Mutating a nanobody against a phosphotransferase EIIB domain

The target was a phosphotransferase system EIIB component type 2/3 domain-containing protein from Bacilli, possibly just one domain of it: MKRKRIYVCCGTGIATSTVIVKKVSEFLDENNVQYDISQYIVSDIPSKVANKKPDVVISSTTISSDLGDVPVVLGRSFLTGIGKDKTKQEIREILGF

The starting nanobody was: QVQLQESGGGLVQAGGSLRLSCAASGRTSSLLVMGWFRQAPGKEREFVAAVIWVVDRPYYADSVKGRFTISRDNAKNTVFLQMNSLKPEDTAVYYCAGDYTFSTDLEEENFDYWGKGTQVTVSS

Computed backbone of the complex, before any changes:
Amino acid sequence: MKRKRIYVCCGTGIATSTVIVKKVSEFLDENNVQYDISQYIVSDIPSKVANKKPDVVISSTTISSDLGDVPVVLGRSFLTGIGKDKTKQEIREILGF
Amino acid sequence: QVQLQESGGGLVQAGGSLRLSCAASGRTSSLLVMGWFRQAPGKEREFVAAVIWVVDRPYYADSVKGRFTISRDNAKNTVFLQMNSLKPEDTAVYYCAGDYTFSTDLEEENFDYWGKGTQVTVSS
């Protein structure tokens, strides 16, 4: 099974992305997914994606930059608690598990 | 850049205990994982334990499960390895390791930052 590469990002700080990393890691662990996960501020994402392409970017905010064919998931549901199941299903479909 | 510094190694009798510490300095706010590897004489370096910073979830090698406990300071700058019920086969140089990326593949090549190591010797 192929290891999945996940980037998590938020505005200018890392505090919000830390919560998303926690929730995503717990979800992936519950499903026995093998993964690498990193957190960045949103302004760094275009260069990180160009350097090493992830399987998904999960962001608390909209990313205006073109990331090519890399899927982007809005992860605000992990912060608010509203719509988490829909967000989890989206991640499941993107990562194929 | 992150610098890692181990302490707490030494000589102990079989059945005894030691507590290792690893202090991180530099750009520590982005660290997602810290842990411990060990290398016995003539052997390859092997994984011992790791913890993901944000979920506080520990991971252990089977050979140390139930005897060793990894923990961290709430300030996120220091990781501890409590080693109980030590055996002569635990004798090794223990290395602190860390990375900005957490990988579920806990192989040494997935850790970019390393300490200099601290010697643990368990006498029979």

The site comprised the target's strand from Q34 to I41, the helical residues I14, T18, V21, K22, S25, D29 and D44, and R3 in a loop. Numbering runs sequentially along each chain, without an antibody scheme. Every structure and binding outcome here was computed, with no affinity measurements behind them. Each variant was built on, and compared with, the best design so far, the incumbent.

The first mutation was S30→Y in CDR1, where the serine had no steady target contact. It improved predicted binding and became the incumbent. The tyrosine packed on the target's I14, probably reaching a hydrophobic surface that serine was too short to cover.

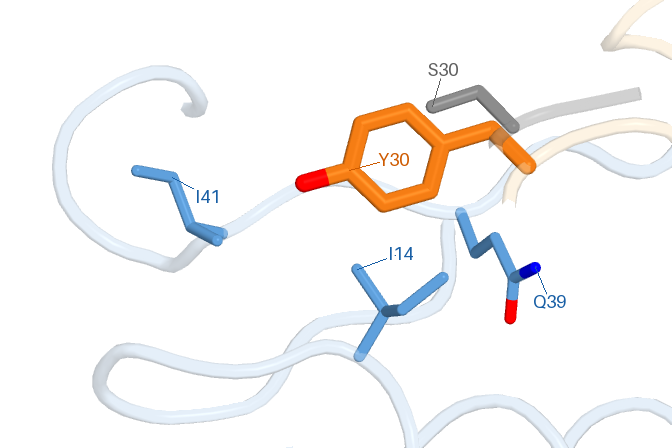
S30→Y near the target's I14, Q39 and I41, with the old side chain gray, the new one orange and target residues blue. The close-ups each come from a single predicted structure, whose polar contacts are dashed; only those that persist from model to model count as bonds in the text.

R57→H replaced a CDR2 arginine that packed on and salt-bridged the target's D29. This variant was predicted to bind less avidly than the incumbent. Histidine held no steady contact, and the pose changed. Being shorter and mostly uncharged, it presumably could not maintain the ion pair.

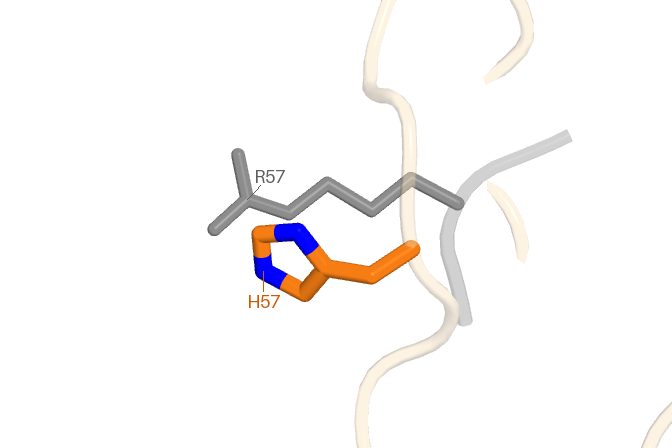
R57→H, with the old binder laid onto the new pose and no target residue close enough to draw.

S103→Y changed a CDR3 serine that hydrogen-bonded to the target's D36. The computed outcome was a large loss. No reliable pose emerged, so it is only an inference that the ring was too bulky to sit against the strand.

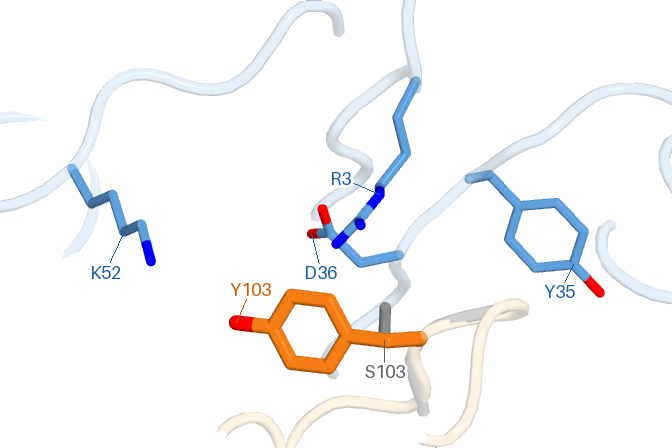
S103→Y with the target's R3, Y35, D36 and K52.

S29→Y/Y30→V altered neighboring CDR1 residues, of which S29 grazed the target's I14 and Q39 and Y30 packed on I14. Predicted affinity fell. Y29 took over the I14 packing, while V30 only brushed Q39. A ring at 29 apparently could not substitute for one at 30, although neither mutation was tested alone.

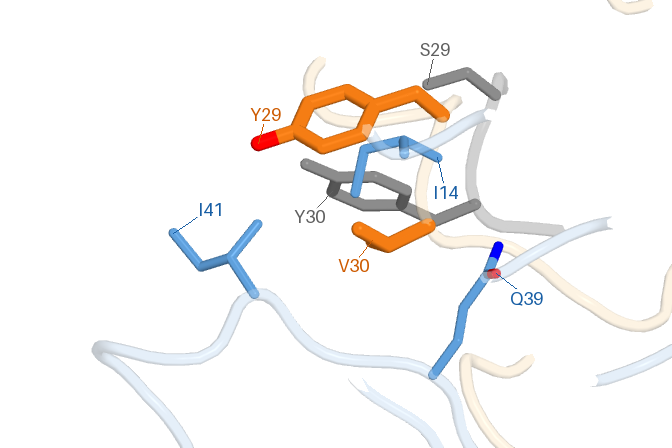
S29→Y/Y30→V with the target's I14, Q39 and I41.

F102→K removed a CDR3 ring that packed on the target's Y35 and I37, at a position whose backbone hydrogen-bonded to that of I37. It lowered modelled affinity sharply and left no dependable pose. Lysine can make the same backbone bond, so the likely problem was putting a flexible, charged chain on a hydrophobic patch.

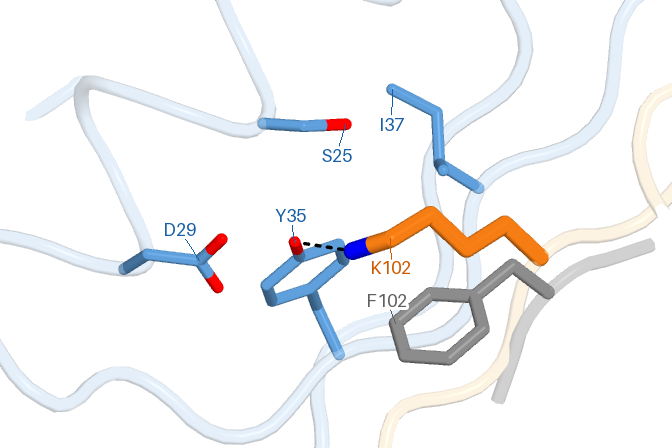
F102→K with the target's S25, D29, Y35 and I37.

S103→R again replaced the serine bonded to the target's D36. It impaired predicted binding. Arginine salt-bridged D36 and packed on both D36 and R3, bringing its positive charge close to that of R3. Elsewhere, the binder's Y30 gained contacts with Y40 and D44, while V54 lost its packing on K22 and T104 its packing on Q34. Repulsion and crowding plausibly outweighed the new salt bridge.

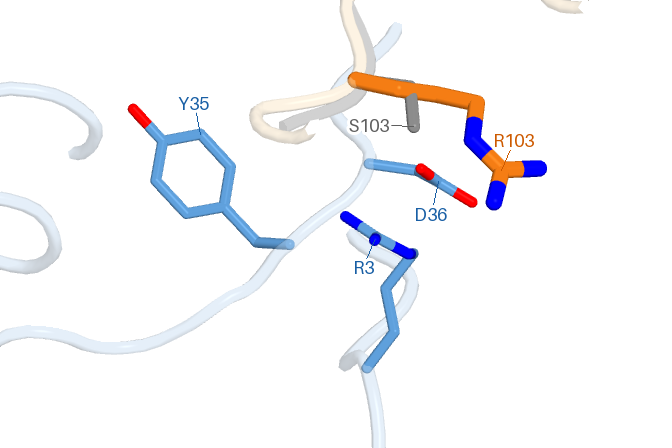
S103→R with the target's R3, Y35 and D36.

Y100→D changed a CDR3 tyrosine that only skimmed the target's I37 and S38. The variant was expected to bind more avidly and became the incumbent. Aspartate made equally little contact. However, the binder's Y30 now packed on Y40 and hydrogen-bonded to D44, and S103 gained a hydrogen bond to R3, while V54 lost its packing on K22. The binder may have settled differently, but the contacts at 100 did not explain the gain.

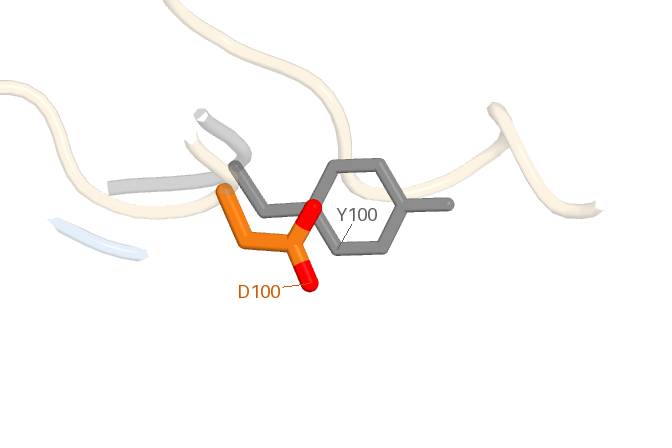
Y100→D, with no target residue close enough to draw.

Y30→A/D105→Q changed both ends of the interface. The binder's Y30 had packed on the target's I14 and Y40 and hydrogen-bonded to D44 and the I41 backbone, while D105 in CDR3 had packed on R3. The predicted result was a heavy loss, with no convincing pose. Removing both the ring and the negative charge beside R3 could explain it, but their shares could not be separated.

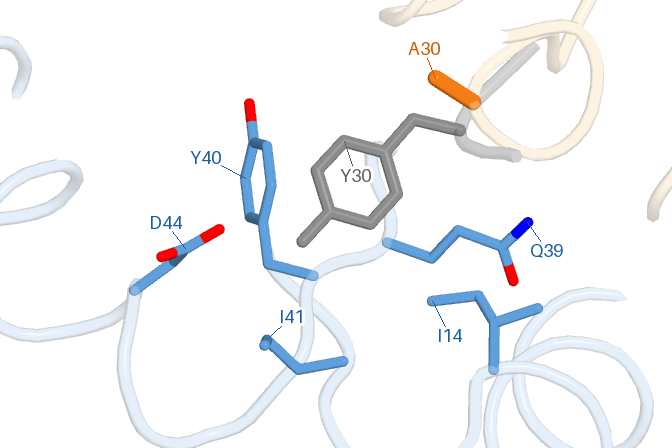
Y30→A, laid onto the earlier design's pose, with the target's I14, Q39, Y40, I41 and D44.

F102→K/T104→D replaced the ring on the target's Y35 and I37 together with a CDR3 threonine. That threonine had packed on Q34 and Y35 and hydrogen-bonded to R3, Q34 and the Y35 backbone. Computed affinity dropped steeply, and no trustworthy pose was found. F102→K had done as much alone, so this said little about the aspartate except that it offered no rescue.

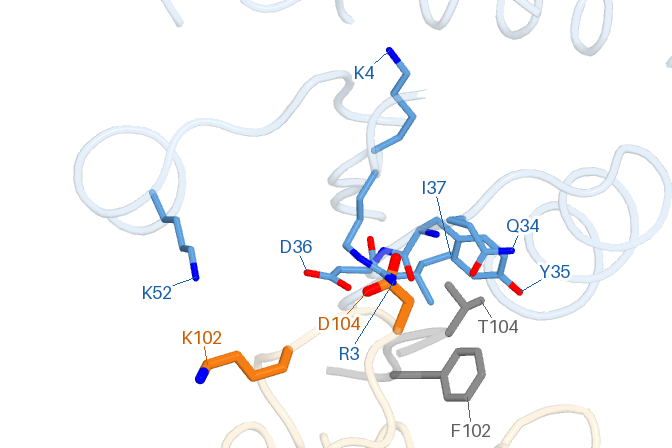
F102→K/T104→D, laid onto the earlier design's pose, with target residues including R3, Q34, Y35 and I37.

S103→D replaced a serine that by now hydrogen-bonded to both R3 and D36 on the target. It greatly lowered predicted affinity, and the binder found no reliable pose. Aspartate might have suited R3 but would probably have repelled D36. Together with the tyrosine and arginine results, this suggested that the spot between those opposite charges needed something small and neutral.

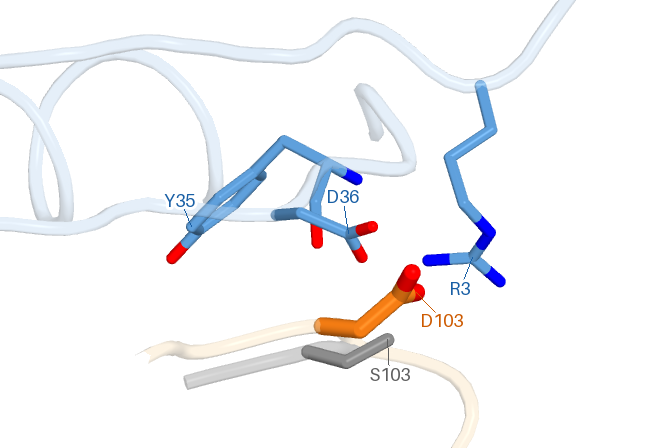
S103→D, laid onto the earlier design's pose, with the target's R3, Y35 and D36.

L32→M/V55→L changed a CDR1 leucine packed on the target's V21, S38 and Q39, and a CDR2 valine packed on K22. The pair improved modelled binding and became the incumbent. M32 kept the same partners, while L55 reached S25 as well as K22. The binder's Y30 added packing on Q39, and T104 lost its packing on Q34. Longer hydrophobic chains may have fitted the helix better, though neither mutation could be credited separately.

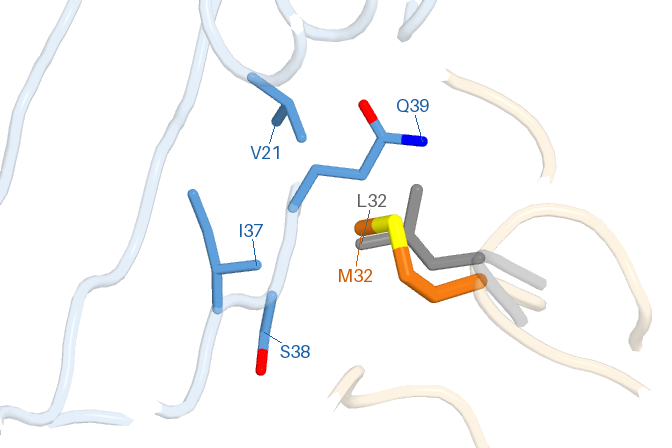
L32→M with the target's V21, I37, S38 and Q39.

L55→Y/T101→Y replaced that new leucine on the target's K22 and S25, and a CDR3 threonine that packed on D36 and hydrogen-bonded to S38. The variant was predicted to bind far less avidly. Y55 kept the leucine's partners, and Y101 packed on D36 and S38 without the hydrogen bond. The binder's D105 also lost its salt bridge to R3. Either ring might have pushed the loops out of place.

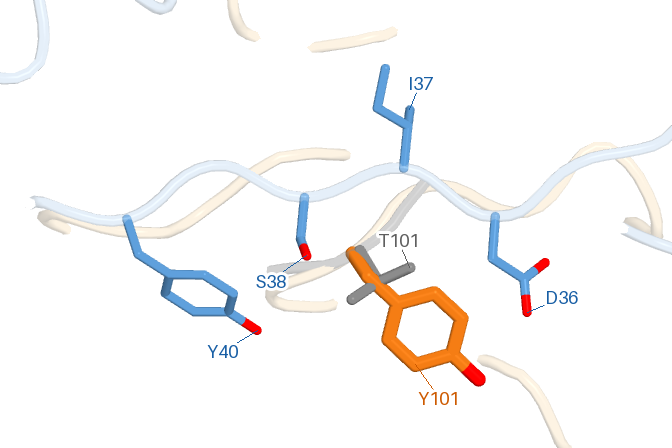
T101→Y with the target's D36, I37, S38 and Y40.

F102→Y/S103→G changed the ring on the target's Y35 and I37 and the serine bonded to R3 and D36. The computed outcome was a large loss. Y102 preserved the packing and backbone bond, but G103 only grazed R3, Y35 and D36. The binder's M32 lost V21, while Y30 gained packing on D44. Losing the serine's hydrogen bonds and loosening the loop seemed a plausible cause, though the added hydroxyl at 102 could also have contributed.

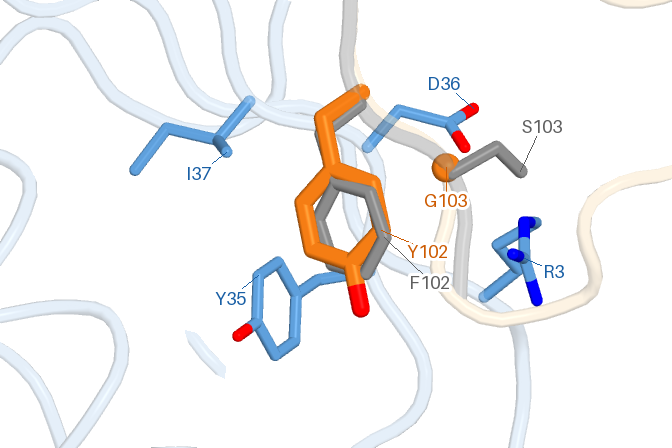
F102→Y/S103→G with the target's R3, Y35, D36 and I37.

D105→W replaced the aspartate that packed on and salt-bridged the target's R3. Predicted affinity went down. Tryptophan still packed on R3, but the salt bridge was gone, as was the hydrogen bond from the binder's T104 to R3. An aromatic face was apparently a poor trade for a complementary charge.

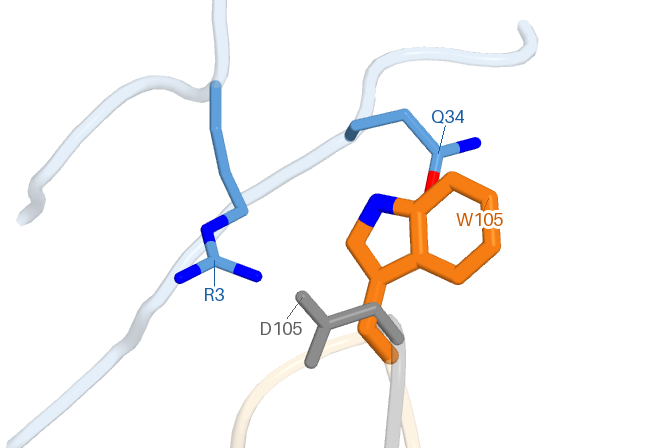
D105→W with the target's R3 and Q34.

T104→D, alone this time, changed the threonine that packed on the target's Y35 and hydrogen-bonded to R3, Q34 and the Y35 backbone. It cut modelled affinity severely. Aspartate kept the Y35 contacts and salt-bridged R3, but packed on Q34 without hydrogen-bonding to it. The binder's S103 lost its bond to R3, and M32 lost V21. These contacts did not fully explain so large a drop; partly burying a charge beside the binder's own D105 may have been costly.

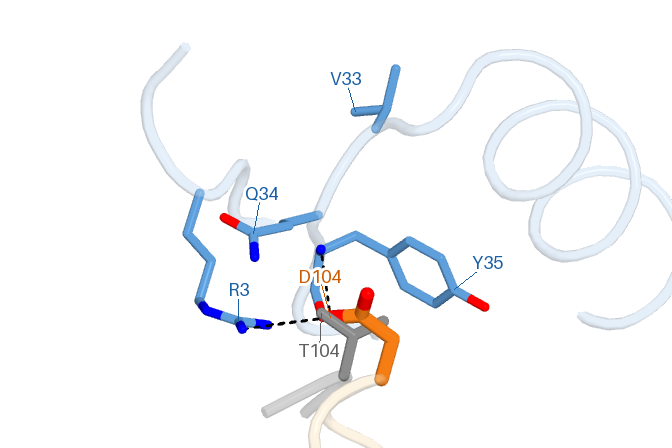
T104→D with the target's R3, V33, Q34 and Y35.

T104→N replaced the same threonine, with its contacts to the target's R3, Q34 and Y35. Predicted binding was about unchanged, and the incumbent stayed. Asparagine hydrogen-bonded to R3 and the V33 and Y35 backbones and packed on Q34 and Y35, while the binder's S103 again lost R3. Since asparagine and aspartate are nearly the same size, charge was the likelier reason for the previous loss.

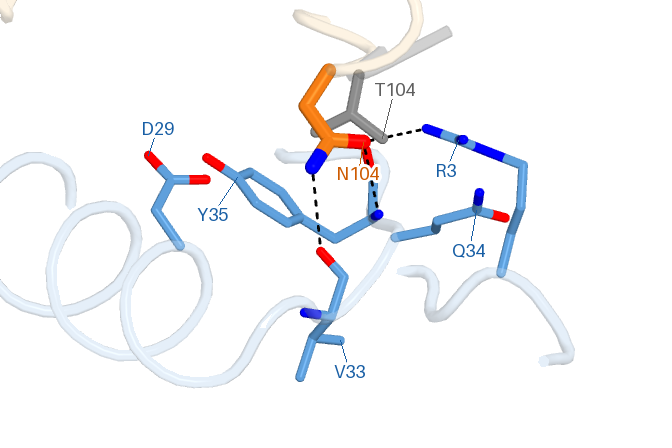
T104→N with the target's R3, D29, V33, Q34 and Y35.

The best design overall carried S30→Y/L32→M/V55→L/Y100→D. It had a confidently modelled interface and was predicted to bind far better than the start.

Its sequence was: QVQLQESGGGLVQAGGSLRLSCAASGRTSYLMVMGWFRQAPGKEREFVAAVIWVLDRPYYADSVKGRFTISRDNAKNTVFLQMNSLKPEDTAVYYCAGDDTFSTDLEEENFDYWGKGTQVTVSS

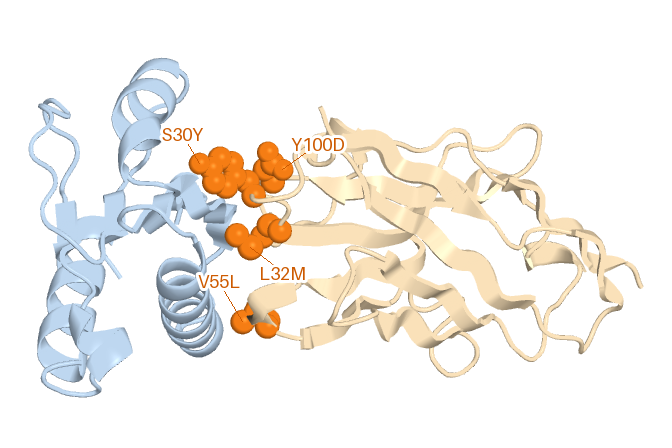
The final complex, with the target pale blue, the binder pale orange and side chains that differ from the start as orange spheres.

For this target, the predictions favored a CDR3 paired backbone to backbone with the strand at Y35 and I37. Along it, the binder did best with threonine at 101 bonding to S38, phenylalanine at 102 covering Y35 and I37, and serine at 103 between R3 and D36. Position 104 suited a neutral polar threonine or asparagine, and 105 an aspartate facing R3. Aspartate also beat tyrosine at 100, for unclear reasons.

Outside CDR3, the predictions favored tyrosine at 30 spanning the target's I14, Y40 and D44, and arginine at 57 paired with D29. Aliphatic side chains at 32, 54 and 55 covered the helix from T18 to S25, with methionine at 32 and leucine at 55 supported only as a pair. The changes to avoid were lysine at 102, bulk or charge at 103, negative charge at 104, and giving up the salt bridges at 57 or 105. A new salt bridge was not enough by itself, since those formed at 103 and 104 both came with weaker predicted binding.